User: What is the target?

Advisor: It is Rpb8, a subunit of RNA polymerase, from Microsporidia, or possibly one domain of it. The binder is a nanobody.

User: These are the starting sequences, each numbered sequentially along its chain rather than by an antibody scheme.

Target: MQILVDTFRLSAIDKDGKLYSNVSRAHMESTDSSLVLDYNSVLCKLESGHTVEIRILKGFNDNIECHYLMHGKVYCVDNKGSRTILKASFGGLLLIIDSPREKINSIRDKDEITLALTFM

Nanobody: QVQLQESGGGLVQAGGSLRLSCAASGRSISIFTLGWYRQAPGKERELVATIFIDGSEEYADSVRGRFTIARDNAKNTVYLQMNSLNPEDTAVYYCNAREPATLDRPSEHYWGQGTQVTVSS

Computed backbone of the complex, before any changes:
């Protein structure tokens, strides 16, 4: 089940420096959402100016056509007014999404998720 | 924080053009994703156009090809050029600035007061 499908633009990569040599942190924006993502920078080469499709699916799913994929678990869903803050971890790599509540209202804490990223 | 003030609205005949301005004060617009929204009477507020930090643009289907969003970082102002206006474009137009989320805080949204655009047939 798809939780979120949206197109994001990178606004920054590693703006506060790198935590580890093979991990980068991307800051991304869509028309109505904001996202921070840790990713394996050896396997995924994001650059400023990239447009990427982000898909988040409930459950683990390896049968997805994409350029980069991670399995993880939600550890926070915070509903504040018309917005929802979703936080997930992919073996220690973090995802934070700030989105309209109606886009991600079917997700719960401890849900397993798949994140798929496609360069556009 | 940042304060946004729209101007340039008014009454215009169908087929005409208007240019809306949104002047920002307090902080530079260069760090925001900027947008124009509109709300017609009895309808929900809808996104019209977005300009991202990297300069790329997105438009609602109803205005694509007729409206153009632009930012001028030196003047700390974002614009909406509206061409080929029709009565269905009648609405209050709002400027929005969105600050990206960080690990420590959610995205912050800032709104202007709105400017009325009325298109007569």
């Amino acid at each position: 089940m798809q939780i979120l499908v949206d197109t994001f633009r990178l606004s920054a990569i590693d703006k506060d420096g790198k935590l580890y040599s093979n991990v980068s942190r991307a800051h991304m924006e869509s028309t109505d959402s904001s996202l921070v993502l840790d990713y394996n920078s050896v396997l995924c080469k994001l650059e400023s100016g990239h447009t990427v499709e982000i898909r988040i699916l409930k459950g683990f799913n390896d049968n997805i056509e994409c350029h980069y994929l991670m399995h993880g678990k939600v550890y926070c869903v915070d509903n504040k007014g018309s917005r929802t803050i979703l936080k997930a971890s992919f073996g220690g790599l973090l995802l934070i999404i700030d989105s309209p509540r109606e886009k991600i209202n079917s997700i719960r804490d401890k849900d397993e998720i798949t994140l798929a990223l496609t360069f556009m | 924080q940042v304060q946004l003030q729209e101007s340039g609205g008014g009454l215009v005949q169908a087929g005409g053009s208007l240019r809306l301005s949104c002047a920002a004060s307090g902080r530079s617009i260069s760090i925001f994703t900027l947008g124009w929204y509109r709300q017609a009477p009895g309808k929900e507020r809808e996104l019209v156009a977005t300009i991202f930090i990297d300069g790329s643009e997105e438009y609602a289907d109803s205005v694509r090809g007729r409206f153009t969003i632009a930012r001028d970082n030196a003047k700390n102002t974002v614009y909406l050029q509206m061409n080929s206006l029709n009565p269905e474009d009648t609405a209050v137009y709002y400027c929005n600035a969105r600050e990206p989320a960080t690990l420590d805080r959610p995205s912050e949204h800032y709104w202007g007061q709105g400017t009325q655009v009325t298109v007569s047939s």

Where is the site?

Advisor: It spans target strands carrying charged residues such as Arg9, Glu29 and Asp98 and hydrophobic ones such as Val36, Ile85 and Ile96, plus the loop from Ser30 to Ser33. All structures and effects here come from comparing computed models, and none is measured. Each variant is judged against the reference, the best design so far.

User: The first variant changes the binder with Glu58→Tyr and Leu103→Gly. Glu58, in CDR2, forms a salt bridge with target Arg9 and touches Thr31; Leu103, in CDR3, rests on target Arg25, Val36 and Ile96. Does this improve complementarity?

Advisor: No, predicted binding worsens, and the model finds no reliable placement. Tyrosine gives up the charge pairing and glycine the hydrophobic side chain, so either could be responsible.

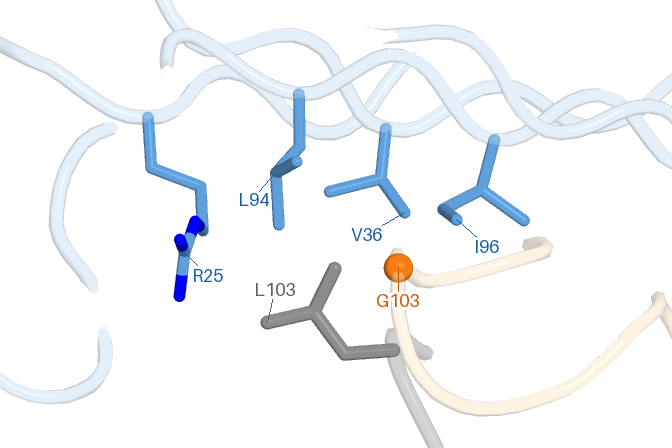
Leu103→Gly is overlaid on the reference pose near Arg25, Val36 and Ile96, with the old side chain gray, the new residue orange and the target's residues blue. Each close-up shows one of several predicted models, with close polar atoms joined by dashes; a bond that most other predictions lack is treated as absent in the text.

User: Next come Thr33→Gln, Ala101→Pro and Pro106→Ala. Thr33, in CDR1, grazes target Glu29. In CDR3, Ala101 makes a backbone hydrogen bond to target Ser34, and Pro106 sits against Ile85. Does this variant bind less well?

Advisor: Yes, less well in the prediction, with an uncertain pose. Proline has no backbone NH and may disturb the bond to Ser34, though the other changes could also contribute.

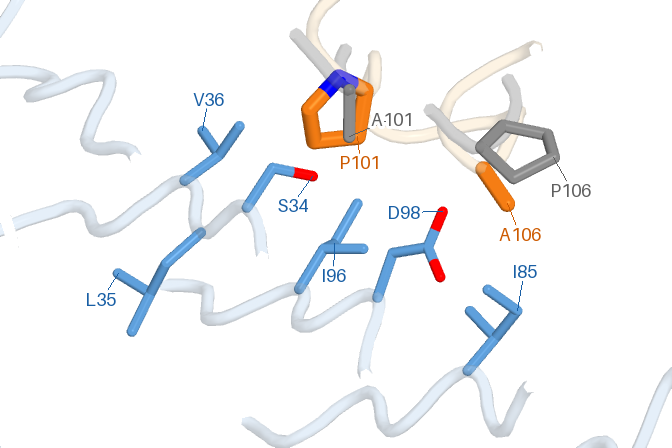
Ala101→Pro and Pro106→Ala are shown with target Ser34, Ile85 and Asp98.

User: Consider Phe52→Glu with Arg98→His. Phe52, in CDR2, covers target Arg9, Glu29, Ser30 and Thr31. Arg98, in CDR3, pairs with target Glu29, hydrogen-bonds to the backbone of Ser30 and Thr31, and touches Asp32. Up, down or flat?

Advisor: Down, as modelled, and no clear pose emerges. Glutamate would put an acid beside Glu29, while the shorter, mostly neutral histidine probably cannot reproduce arginine's bonds.

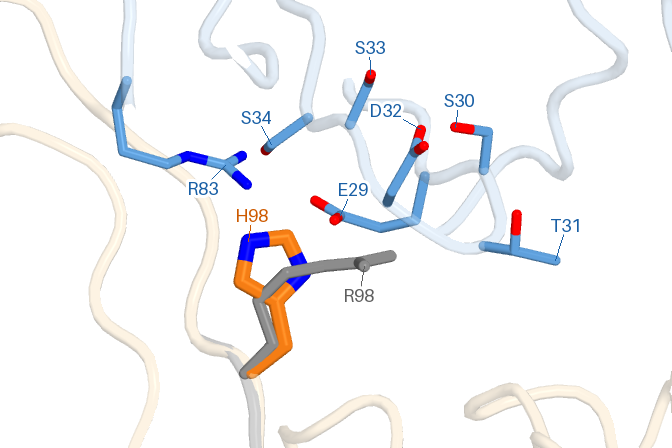
Arg98→His is overlaid on the reference pose beside target residues Glu29 to Ser34.

User: What about Glu57→Asp, Arg98→Met and Pro106→Ser? Glu57, in CDR2, only brushes target Arg9; Arg98 holds target Glu29 and the adjoining loop, and Pro106 meets Ile85. Stronger or weaker?

Advisor: A weaker binder is predicted, without a dependable pose. Methionine is long but lacks arginine's charge and hydrogen-bond donors, and serine may loosen CDR3.

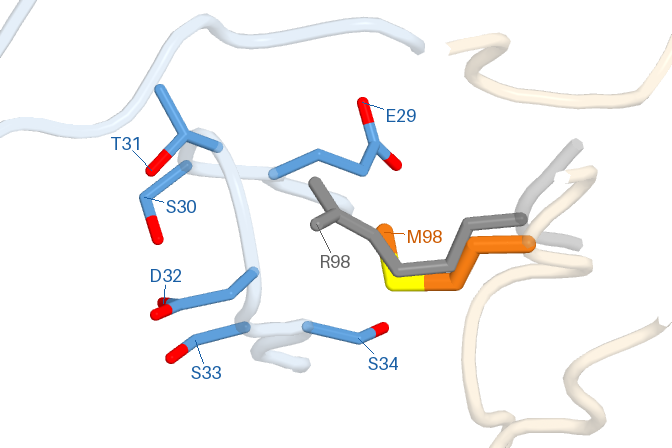
Arg98→Met is shown with target Glu29, Ser30, Thr31 and Asp32.

User: Take Asp54→Gly and Glu57→Pro, both in CDR2. Each old residue lightly touches target Arg9, and Asp54 also skims Gly49. Is this variant worse at binding?

Advisor: Yes, it is computed to be worse, and its placement is unsettled. Such faint contacts do not explain that; altered loop shape or lost negative charge near Arg9 might.

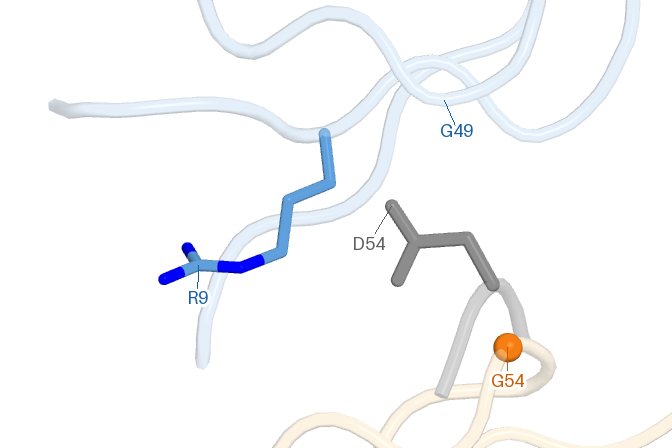
Asp54→Gly is shown near target Arg9 and Gly49.

User: What is your verdict on Thr33→Ser, Phe52→His and Leu103→Phe? Thr33 skims target Glu29, Phe52 lies over Arg9 and Glu29 to Thr31, and Leu103 meets Arg25, Val36 and Ile96. Help, hindrance or neither?

Advisor: A predicted hindrance, with no trustworthy pose. Histidine is smaller and more polar than the ring it replaces, and phenylalanine may be too bulky for leucine's place.

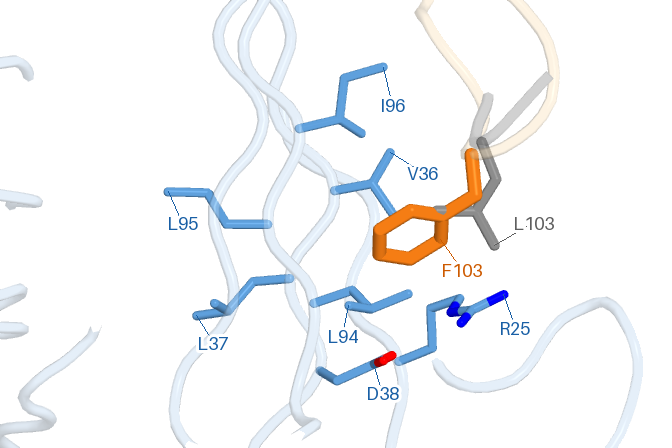
Leu103→Phe is shown among target Arg25, Val36, Leu94 and Ile96.

User: Now Thr33→Ser comes with Ser107→Asn and His109→Trp in CDR3. Thr33 grazes target Glu29, Ser107 touches target Asp98 and makes a backbone hydrogen bond to it, and His109 brushes Arg83. Is the fit improved?

Advisor: No, modelled binding worsens, and the pose is unresolved. The two larger side chains may crowd this edge of the site, but their effects cannot be separated from that of Ser33 on the binder.

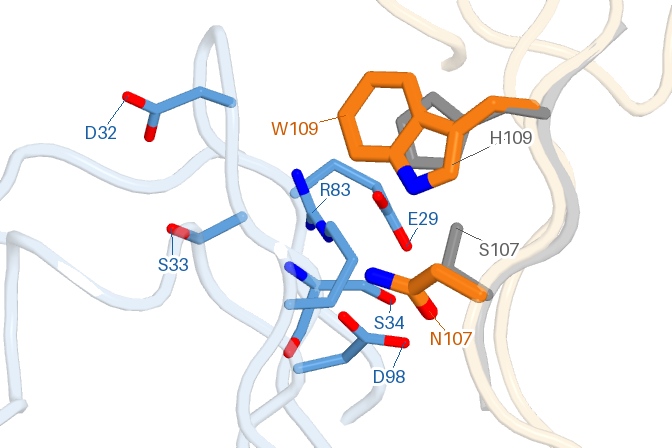
Ser107→Asn and His109→Trp are overlaid on the reference pose near target Arg83 and Asp98.

User: Suppose Glu58→Pro joins Arg98→Gln. The old residues form salt bridges with target Arg9 and Glu29, respectively, and both contact Thr31. Does this variant bind less well?

Advisor: Yes, less well by the prediction, which cannot place it with confidence. Both charge pairs become impossible, and proline may also distort the binder's backbone.

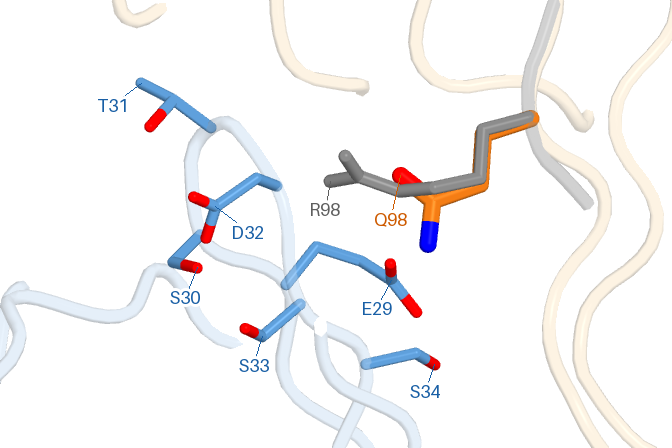
Arg98→Gln is overlaid on the reference pose by target Glu29, Ser30 and Thr31.

User: How about Ser107→Ala and Glu108→Arg in CDR3? Ser107 lies against target Asp98, bonded through its backbone, while Glu108 has no consistent target contact. Up, down or flat?

Advisor: Up, by a large predicted margin, so both changes enter the reference. Ala107 keeps both interactions with Asp98, suggesting the hydroxyl is dispensable, and Arg108 makes no lasting contact either. Elsewhere, binder Thr50, Ser56 and Arg98 gain packing against target Thr31, Arg9 and Ser33, respectively, while Glu58 leaves Arg9. The loop may settle better, or the added positive charge may suit nearby target acids, but neither change can be credited alone.

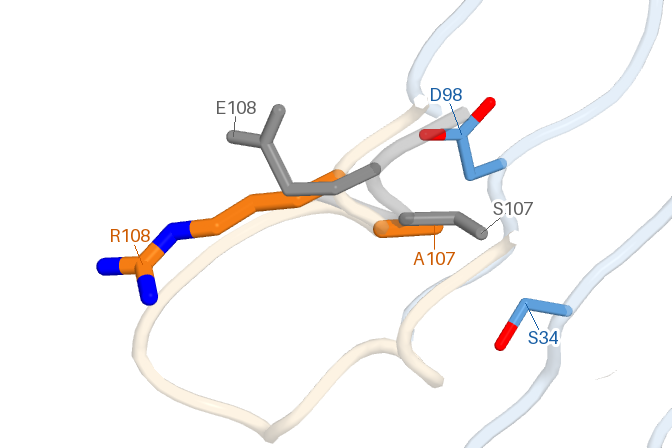
Ser107→Ala and Glu108→Arg are shown with target Ser34 and Asp98.

User: On that reference, consider Ser56→Asp, Glu58→Lys and Ala101→Val. Ser56, in CDR2, touches and hydrogen-bonds to target Arg9, Glu58 rests on Thr31, and Ala101 bonds through its backbone to Ser34. Stronger or weaker?

Advisor: Weaker, according to the model. Asp56 forms a salt bridge with Arg9, Lys58 still meets Thr31, and Val101 keeps the backbone bond while packing against target Ser34, Leu35 and Asp98. However, binder Leu103 loses target Val36 and Leu94, and Pro106 loses Asp98, contacts present in the current reference. The new interactions may come at the cost of CDR3's fit.

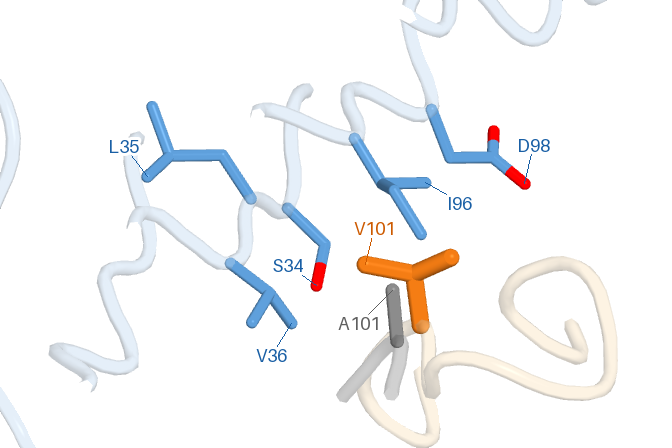
Ala101→Val is shown against target Ser34, Leu35 and Asp98.

User: Another variant has Thr50→Glu, Asp54→Glu and His109→Arg. Thr50, in CDR2, contacts target Thr31, Asp54 skims Arg9 and Gly49, and His109 now leans on Arg83. Is it worse at binding?

Advisor: Yes, far worse in the prediction, with no reliable pose. Arg109 could repel target Arg83, and Glu50 may force a long, charged side chain into a tight space.

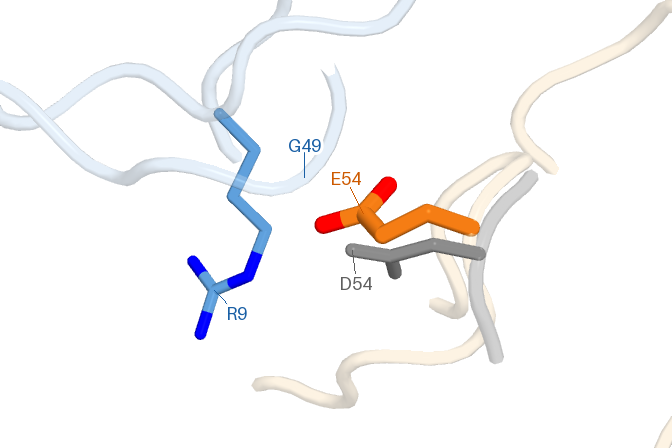
Asp54→Glu is overlaid on the reference pose near target Arg9 and Gly49.

User: What is your verdict on just Ser56→Asp and Ala101→Val, where Ser56 bonds to target Arg9 and Ala101 to Ser34? Help, hindrance or neither?

Advisor: A large hindrance, as computed, and the pose shifts. The salt bridge and valine contacts reappear, as do the losses at Leu103 and Pro106. Lys58 is therefore not needed for the decline and may even soften it. Perhaps another acid beside Arg9 pulls the binder out of position, or valine fits this loop poorly.

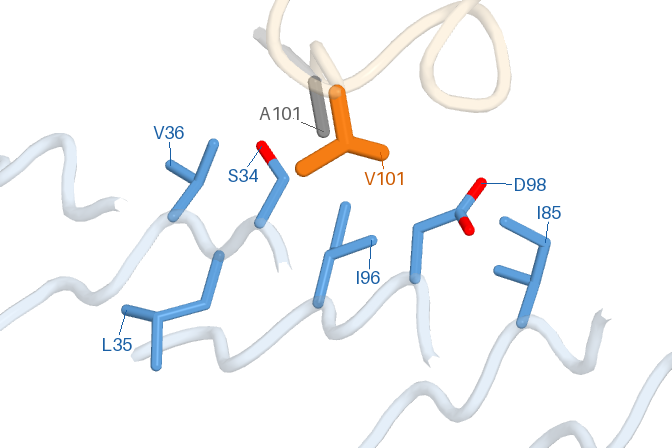
Ala101→Val is shown with target Ser34, Leu35, Val36 and Asp98.

User: Then there are Phe52→Ser and Asp54→Glu. Phe52 spans target Arg9 and Glu29 to Thr31, while Asp54 brushes Arg9 and Gly49. Does complementarity improve?

Advisor: No, predicted binding worsens sharply, and the placement is uncertain. Serine probably leaves a gap where the ring lies, although Glu54 may share the blame.

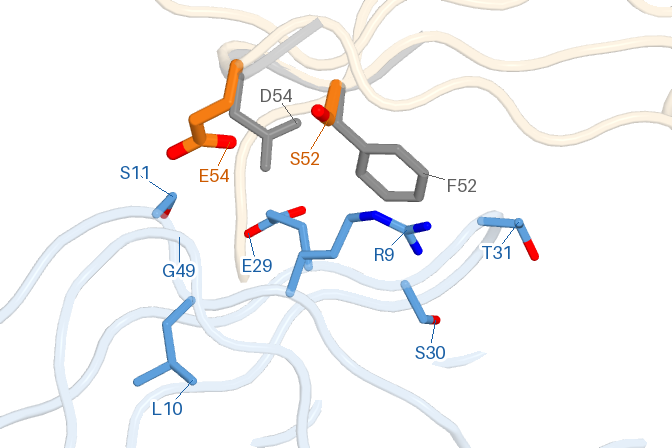
Phe52→Ser and Asp54→Glu are overlaid on the reference pose around target Arg9, Glu29, Thr31 and Gly49.

User: Take Phe52→Thr with Arg98→Asp. Phe52 covers that same patch; Arg98 pairs with target Glu29 and now bonds to the backbone of Ser30, Thr31 and Ser33. Does this variant bind less well?

Advisor: Yes, much less well in the model, which settles on no pose. Aspartate would face the acidic Glu29 and Asp32, likely turning attraction into repulsion, and threonine offers little of the ring's surface.

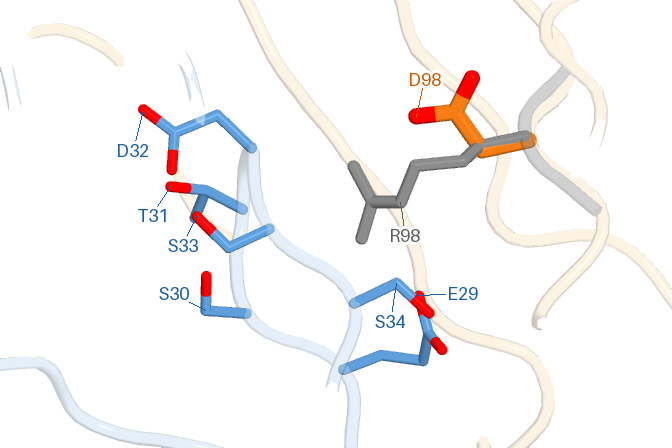
Arg98→Asp is overlaid on the reference pose beside target Glu29, Asp32 and Ser33.

User: Consider Phe52→Ala, Ser56→Asn and Leu103→Phe. Phe52 and Ser56 both contact target Arg9, Phe52 also covers Glu29 to Thr31, and Leu103 meets Arg25, Val36, Leu94 and Ile96. Up, down or flat?

Advisor: Down, steeply, in the prediction, with no credible pose. Losing the ring at 52 is again a plausible cause, though both other changes add bulk that may not fit.

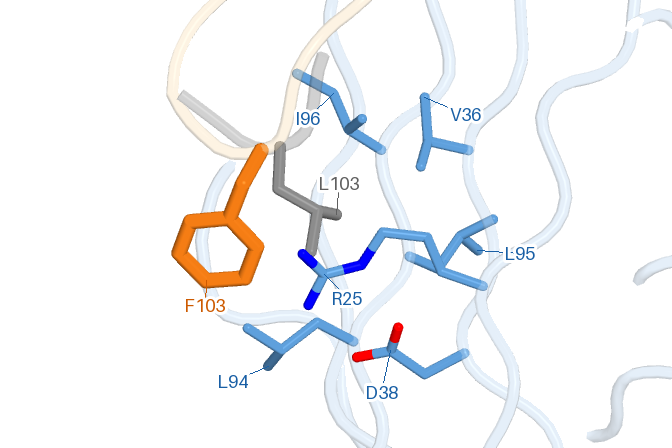
Leu103→Phe is overlaid on the reference pose among target Arg25, Val36, Leu94 and Ile96.

User: What about Ser56→Ala, Pro100→Gly and Ala101→Val? Ser56 hydrogen-bonds to target Arg9, Pro100 in CDR3 rests on Glu29, and Ala101 bonds through its backbone to Ser34. Stronger or weaker?

Advisor: A far stronger binder is predicted, and all three changes are kept. Ala56 touches Arg9 without the hydrogen bond, and Gly100 only grazes Glu29 and Ser34. Val101 keeps its backbone bond and packs against Ser34, Leu35 and Asp98. Leu103 again loses Val36 and Leu94, so that loss alone seems not to explain the earlier declines; Arg98 also stops packing against Ser33. Glycine may let the loop accommodate valine, or alanine may suit position 56 better than aspartate. No variant separates these possibilities.

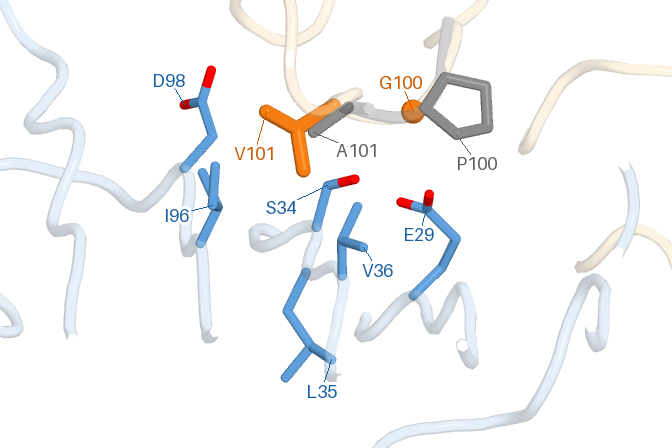
Pro100→Gly and Ala101→Val are shown with target Glu29, Ser34, Leu35 and Asp98.

User: Which design is best overall?

Advisor: The one carrying Ser56→Ala, Pro100→Gly, Ala101→Val, Ser107→Ala and Glu108→Arg. It is predicted to bind far better than the start, with a confidently modelled interface.

Its sequence is: QVQLQESGGGLVQAGGSLRLSCAASGRSISIFTLGWYRQAPGKERELVATIFIDGAEEYADSVRGRFTIARDNAKNTVYLQMNSLNPEDTAVYYCNAREGVTLDRPARHYWGQGTQVTVSS

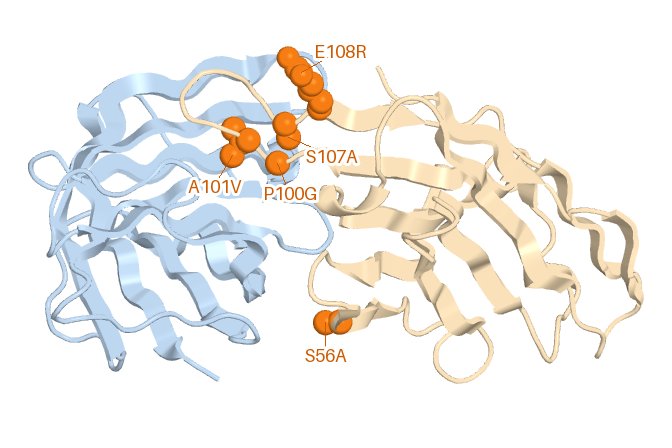
The whole final complex shows the target in pale blue, the binder in pale orange, and side chains that differ from the start as orange spheres.

User: So what does this target want from a binder?

Advisor: The predictions favor arginine at binder position 98, pairing with target Glu29 and bonding to the loop's backbone, and phenylalanine at 52, covering Arg9 and Glu29 to Thr31. Every variant replacing either fares worse, though always with other changes present.

Around target Arg9, they favor small, neutral Ala56 alongside Asp54, which supplies the salt bridge in the final model. Binder Leu47, Thr50 and Glu58 surround target Thr31. In CDR3, they favor backbone bonds from Val101 and Ala107 to target Ser34 and Asp98, in the company of flexible Gly100 and positive Arg108. Leu103 against target Arg25 and Ile96, and Pro106 against Ile85, provide nonpolar packing.

The models argue against small or polar replacements at 52, neutral or acidic ones at 98, glycine or phenylalanine at 103, and Asp56 combined with Val101. An added salt bridge does not by itself ensure better predicted binding.